# Side-chain swaps in a minibinder for a Thoeris anti-defense 2-like protein

The target is the Thoeris anti-defense 2-like domain-containing protein from Agricanvirus.

Target sequence: MTDKSEISHGGGDQPMEKEQSNLSVLVNYSTGVMEGDRFSYSVALALLKDGIKIKREEWSNAFLVFVPGTQNVELPKGSPYEVALHGKKSVANIRPHVDLYTEYGEFEVGWTPTQPDLHAQDWMIVLDKPSVNEDEDNS

Starting binder: SREAEKQAALIAFRAQFFEENAGEVMAKIKEYLAAGGPTPEQQKELDKLPEELMKSLAPKQKAFEAELDQ

In silico complex, binder last:
Amino acid sequence: MTDKSEISHGGGDQPMEKEQSNLSVLVNYSTGVMEGDRFSYSVALALLKDGIKIKREEWSNAFLVFVPGTQNVELPKGSPYEVALHGKKSVANIRPHVDLYTEYGEFEVGWTPTQPDLHAQDWMIVLDKPSVNEDEDNS
Amino acid sequence: SREAEKQAALIAFRAQFFEENAGEVMAKIKEYLAAGGPTPEQQKELDKLPEELMKSLAPKQKAFEAELDQ
């Protein structure tokens, strides 16, 4: 009764992918930016601060994400921030910053543009889609 | 740069167009997602509405682009 000839591909075109496509339409229509548009860093940065992922055209599986600041974050005893402040504060505000999700699947906290990045005209949006590498055999 | 300014203007133009014309489409997407996702029939409806918007947008965008190239 089992039949191996049916490859049960659990991924593919599941409801989650269609929901992602509909969310992409909301992003496109609310911003006026379409997939495939290329633009300057100044446009890209404005979109990034609105929570839209951006990348250079040539980047492979990498993108920038804006991380909003957080007020009144508890600083655990022994953590680097708590130690650096000598316990004078057990709570601090964390300012907003930009992180790079690298092609190797890691977040690099605190990305800053290079001069070529600043002058580039090939910035694009990245729309969320189900992962390419879902935990995975290789990065 | 001038190219960057043209792109920003084009993006703003499309955003205004969609704000004026895509309210029904966006409201339906939000409604269907809030109800647990579109049914296949609802998704078929959602696939059709953008075609009419894009047909309406295309000539207006082309005219706007021509003005920007002046």

Every structure here, and every gain, loss or tie, is a computational estimate rather than a measurement.

## 1. Positions 4 and 8

The binder's first helix gets leucine in place of Ala4, which grazes target Ser40 and Gln121, and glutamate in place of Ala8, which has no steady contact. This design is predicted to bind far more strongly than the start and becomes the working design.

Leu4 packs against target Phe39, Ser40 and Gln121. Glu8 hydrogen-bonds to Ser40, including its backbone, and touches Val43. Longer side chains probably reach surface that alanine cannot, though the credit can't be divided.

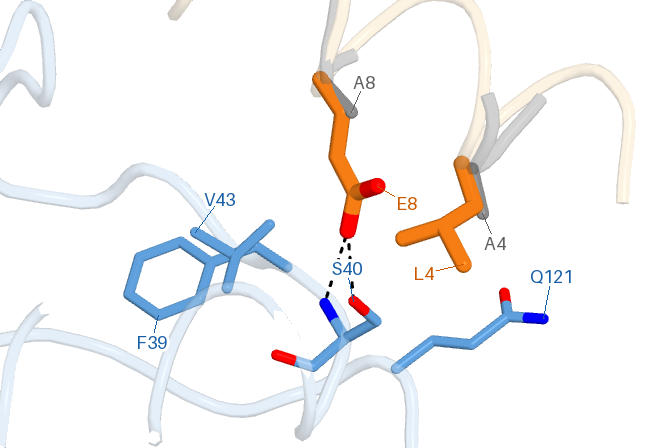
Leucine at 4 and glutamate at 8 near target Phe39, Ser40, Val43 and Gln121, with old side chains gray, new ones orange and target residues blue. In every panel, a dashed line is a polar contact in that particular model; some don't hold up in repeat predictions, and the text doesn't count them.

## 2. Positions 33 and 46

Arginine goes in place of Leu33, which rests on target Glu19 and Leu23, and isoleucine in place of Leu46, which brushes target Asn22 from the second helix. For predicted binding, the pair is very harmful and is dropped.

No reliable bound structure emerges. Isoleucine branches next to the backbone and suits helices less than leucine, but either swap could be responsible.

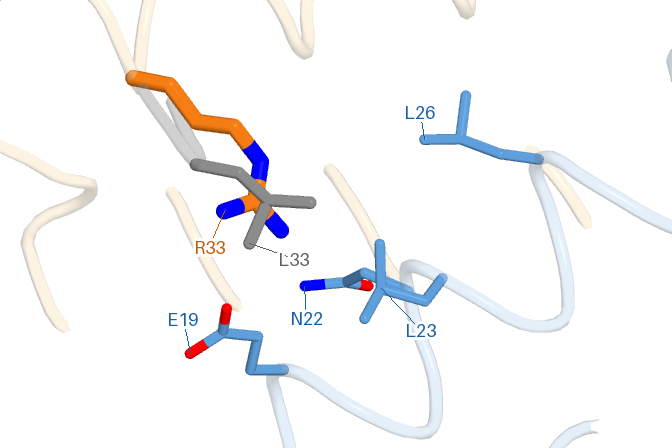
Arginine at 33 near target Glu19, Asn22, Leu23 and Leu26.

## 3. Positions 33 and 50

Arginine in place of Leu33 now comes with histidine in place of Pro50, whose backbone hydrogen-bonds to target Tyr29. The change seems to help predicted binding, and both swaps join the working design.

Arg33 keeps the contact with target Leu23. His50 packs against target Val25 and Tyr29 and hydrogen-bonds to the latter, although binder Ile29 loses Val25. Removing a proline may also relax the second helix. Arginine is acceptable here, which casts suspicion on Ile46 in design 2.

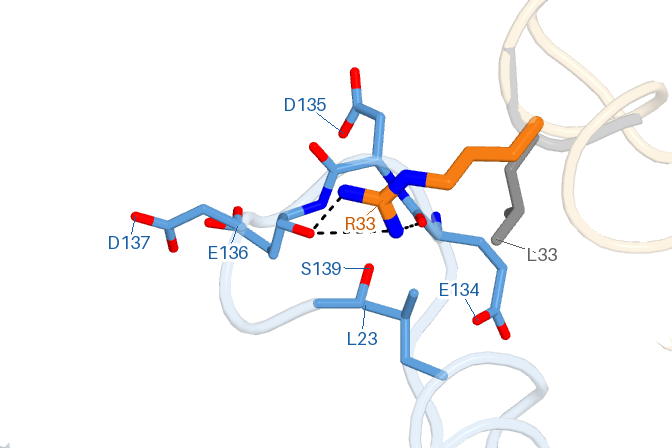
Arginine at 33 with target Leu23 and the acidic stretch from Glu134 to Asp137.

## 4. Positions 11 and 26

This design has lysine in place of Ile11, which sits on target Val33 and Phe39, and asparagine in place of Met26, which lies against target Leu26 and Tyr29. Modelled engagement falls sharply, so neither stays.

There is no dependable docked structure to inspect. Both swaps put polar groups against greasy surface, a plausible cost at either site.

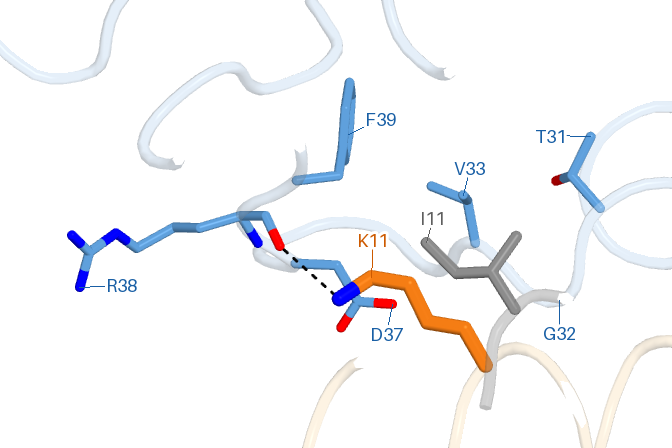
Lysine at 11 near target Val33, Asp37 and Phe39.

## 5. Position 50

Tyrosine goes in place of His50, the partner of target Val25 and Tyr29. Built from the working design, this variant is predicted to be much the weaker binder, and histidine stays.

Its placement on the target is uncertain. The larger ring may not fit where histidine both packs and hydrogen-bonds.

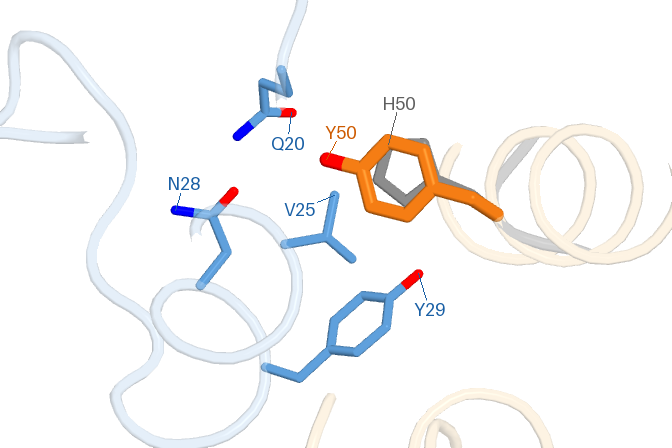
Tyrosine at 50 near target Val25, Asn28 and Tyr29.

## 6. Positions 11 and 18

Here we have histidine in place of Ile11, over target Val33 and Phe39, and tyrosine in place of Phe18, which touches target Asn28, Tyr29 and Met34. The pair is computed to be very damaging and is set aside.

His11 hydrogen-bonds to target Asp37 and Tyr18 to Asn28, but they give up Phe39 and Met34 respectively. Binder Leu4 and Glu8 also lose contacts around target Ser40. The new polar bonds apparently don't repay the lost packing.

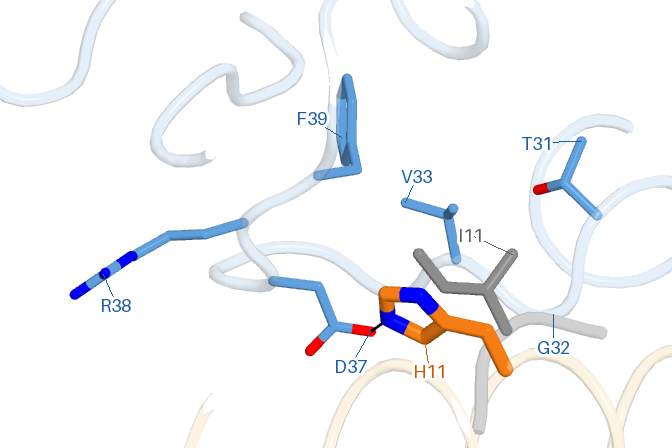
Histidine at 11 near target Gly32, Val33, Asp37 and Phe39.

## 7. Positions 22 and 46

Leucine goes in place of Ala22, which sits against target Tyr29, and valine in place of Leu46, at the edge of target Asn22. In the prediction this hurts badly, and the working design stands.

No convincing complex forms. Leucine may crowd Tyr29, and valine, like isoleucine, branches next to the backbone. The two effects can't be separated.

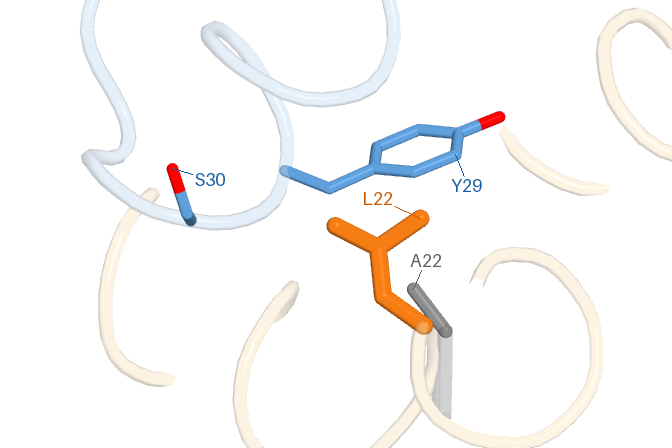
Leucine at 22 near target Tyr29 and Ser30.

## 8. Position 14

This design puts tyrosine in place of Arg14, which forms a salt bridge with target Asp37, hydrogen-bonds to the Gly32 backbone and packs on Gly32 and Met34. Expected binding is greatly reduced, so arginine stays.

Tyr14 keeps only the packing on Gly32. A neutral ring probably can't replace a flexible, positive side chain that serves both an acid and a backbone carbonyl.

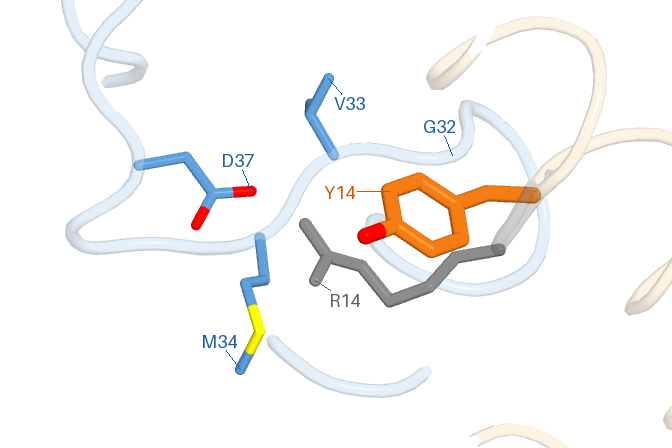
Tyrosine at 14 near target Gly32, Val33, Met34 and Asp37.

## 9. Positions 18 and 57

Tyrosine in place of Phe18, the neighbor of target Asn28, Tyr29 and Met34, is paired with phenylalanine in place of Leu57, which skims Met34. The variant is predicted to be far weaker and is discarded.

Tyr18 again gains a hydrogen bond to Asn28 and loses Met34, while Phe57 finds no lasting contact. The repeat suggests that covering Met34 matters, though tyrosine is never tested alone here.

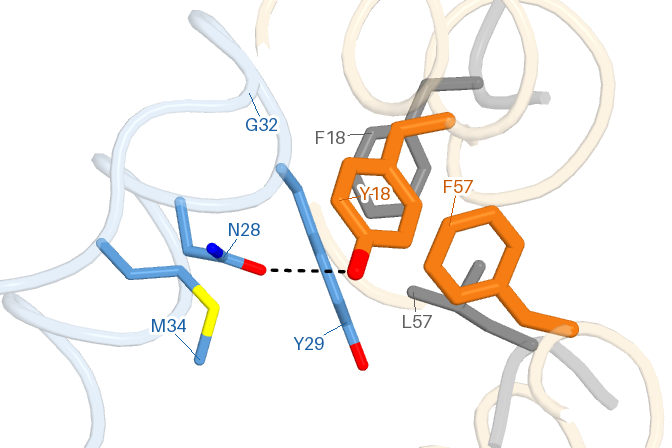
Tyrosine at 18 and phenylalanine at 57 with target Asn28, Tyr29, Gly32 and Met34.

## 10. Position 25

Leucine goes in place of the binder's Val25, which touches target Tyr29. For modelled binding, this is very harmful, and valine remains.

Leu25 still touches Tyr29. Binder His50 loses target Val25, while binder Ile29 and Met54 pick up contacts. Extra bulk may disturb the local fit, but the contacts don't explain so large a drop.

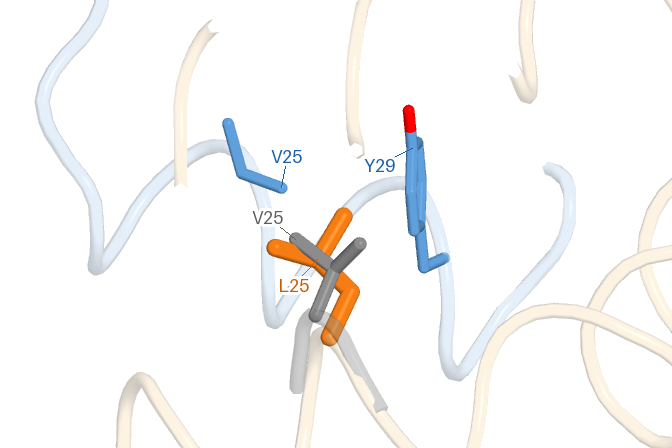
Leucine at binder position 25 beside target Val25 and Tyr29.

## 11. Positions 4 and 50

Asparagine goes in place of Leu4, which covers target Phe39, Ser40 and Gln121, and tyrosine in place of His50, which engages target Val25 and Tyr29. The change seems to hurt predicted binding severely and isn't kept.

The binder shifts. Asn4 holds only Gln121, Tyr50 trades Tyr29 for a hydrogen bond to Asn28, and Glu8 loses its bonds to Ser40. Tyr50 is costly by itself in design 5, so asparagine's share is unclear.

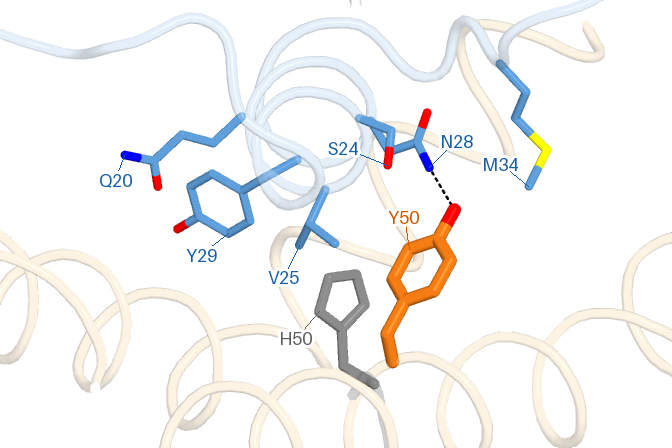
Tyrosine at 50 near target Val25, Asn28 and Tyr29.

## 12. Position 7

Arginine goes in place of Gln7, which touches and hydrogen-bonds to target Asp37. Predicted engagement improves, making this the working design.

Arg7 hydrogen-bonds to the backbones of target Arg38 and Gln121 and packs on Arg38. Those bonds presumably outweigh having two positive charges close together.

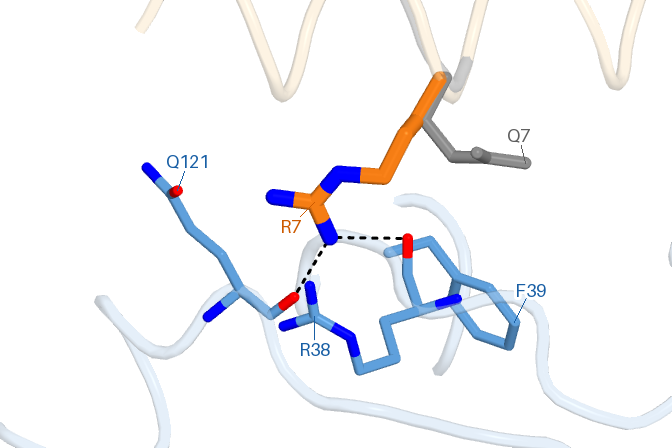
Arginine at 7 near target Arg38, Phe39 and Gln121.

## 13. Position 4

Threonine goes in place of Leu4, against target Phe39, Ser40 and Gln121. The variant is predicted to be neither stronger nor weaker, and leucine stays.

Thr4 still packs on Phe39 and Gln121, and both it and the backbone of binder Ser1 hydrogen-bond to Gln121. Arg7 loses its backbone bonds, so gains and losses may cancel.

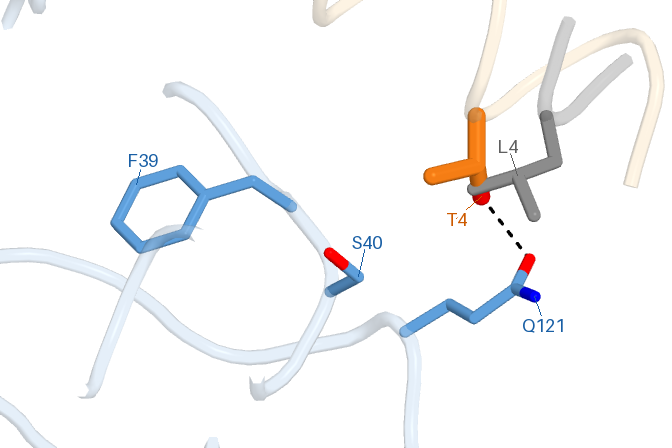
Threonine at 4 near target Phe39, Ser40 and Gln121.

## 14. Positions 8 and 43

Phenylalanine goes in place of Glu8, which bonds to target Ser40 and touches Phe39 and Val43. Tyrosine goes in place of Gln43, which bonds to target Asn22 and touches Lys18. The pair is computed to be very detrimental and is dropped.

The binder moves, leaving Phe8 without a steady partner and Tyr43 on target Leu23. Losing hydrogen bonds at both ends of the interface is a likely cause.

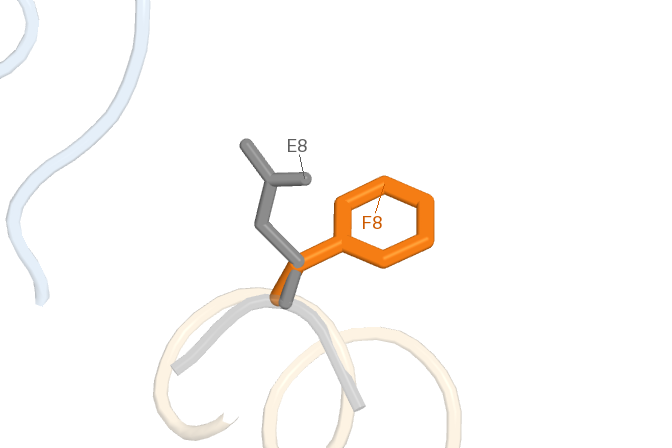
Phenylalanine in place of binder Glu8, with no target residue drawn.

## 15. Position 46

This design has phenylalanine in place of Leu46, which only grazes target Asn22. It seems to do little to predicted binding, so leucine remains.

Phe46 packs against target Asn22 and Val25 without evident benefit. This position has room for a ring, so any trouble with isoleucine or valine may come from branching.

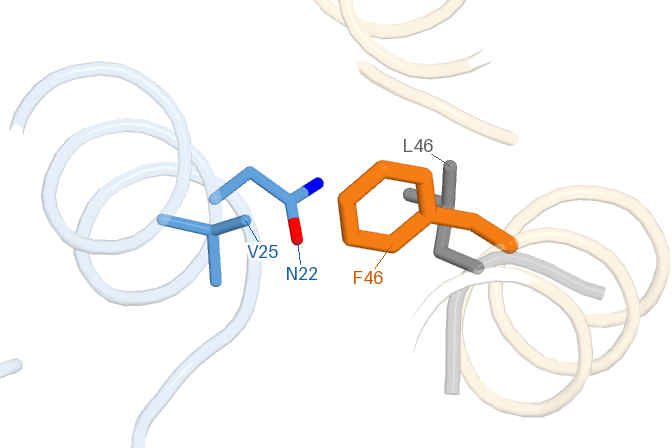
Phenylalanine at 46 near target Asn22 and Val25.

## 16. Positions 35 and 50

Glycine goes in place of Ala35, which has no steady target contact, and asparagine in place of His50, on target Val25 and Tyr29. Modelled engagement is comparable, and neither is adopted.

Gly35 also stays clear of the target. Asn50 loses the packing but keeps the hydrogen bond to Tyr29, hinting that this bond matters more than the ring.

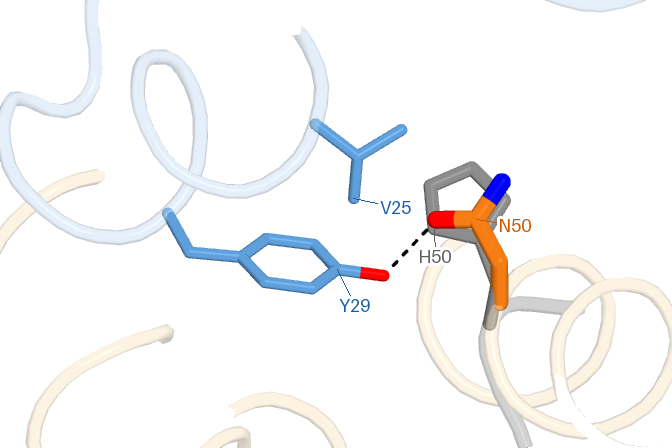
Asparagine at 50 near target Val25 and Tyr29.

## The resulting binder

Design 12 is the best overall, carrying Leu4, Arg7, Glu8, Arg33 and His50. Its interface is modelled with confidence, and it is predicted to bind far better than the start.

Final sequence: SRELEKREALIAFRAQFFEENAGEVMAKIKEYRAAGGPTPEQQKELDKLHEELMKSLAPKQKAFEAELDQ

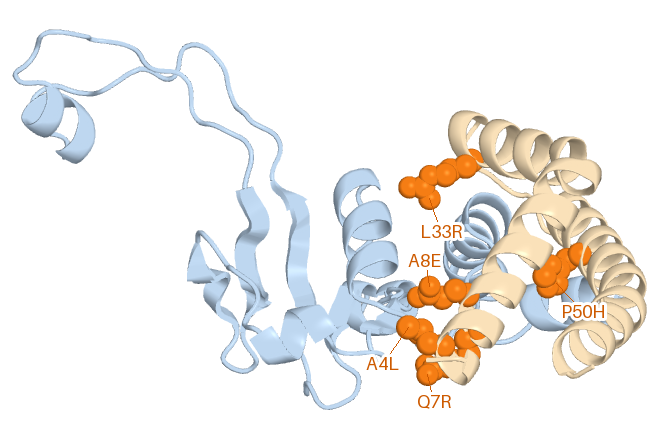
The final complex, with the target pale blue, the binder pale orange and side chains that differ from the start as orange spheres.

## What this target wants

Along the target's loops, the predictions favor binder arginines at 7 and 14, reaching backbone groups and, from 14, Asp37. They also favor glutamate at 8 for target Ser40, and leucine or threonine at 4 against Phe39. Nonpolar Ile11 and Phe18 look worth keeping over target Val33, Phe39 and Met34, though that evidence comes from paired swaps.

Around target Tyr29, the models favor a close fit from binder Ala22, Val25 and Met26, with a compact hydrogen-bonding residue, histidine or asparagine, at 50. Farther along, binder Gln43 bonds to target Asn22, while Arg33 and Asp47 form salt bridges with target Glu19 and Lys18 in the final model.

The clearest things to avoid are tyrosine at 14 or 50 and leucine at 25, each predicted to be very costly alone. Paired swaps also argue, less firmly, against polar residues at 11, 18 and 26, extra bulk at 22, rings at 8 and 43, and isoleucine or valine at 46.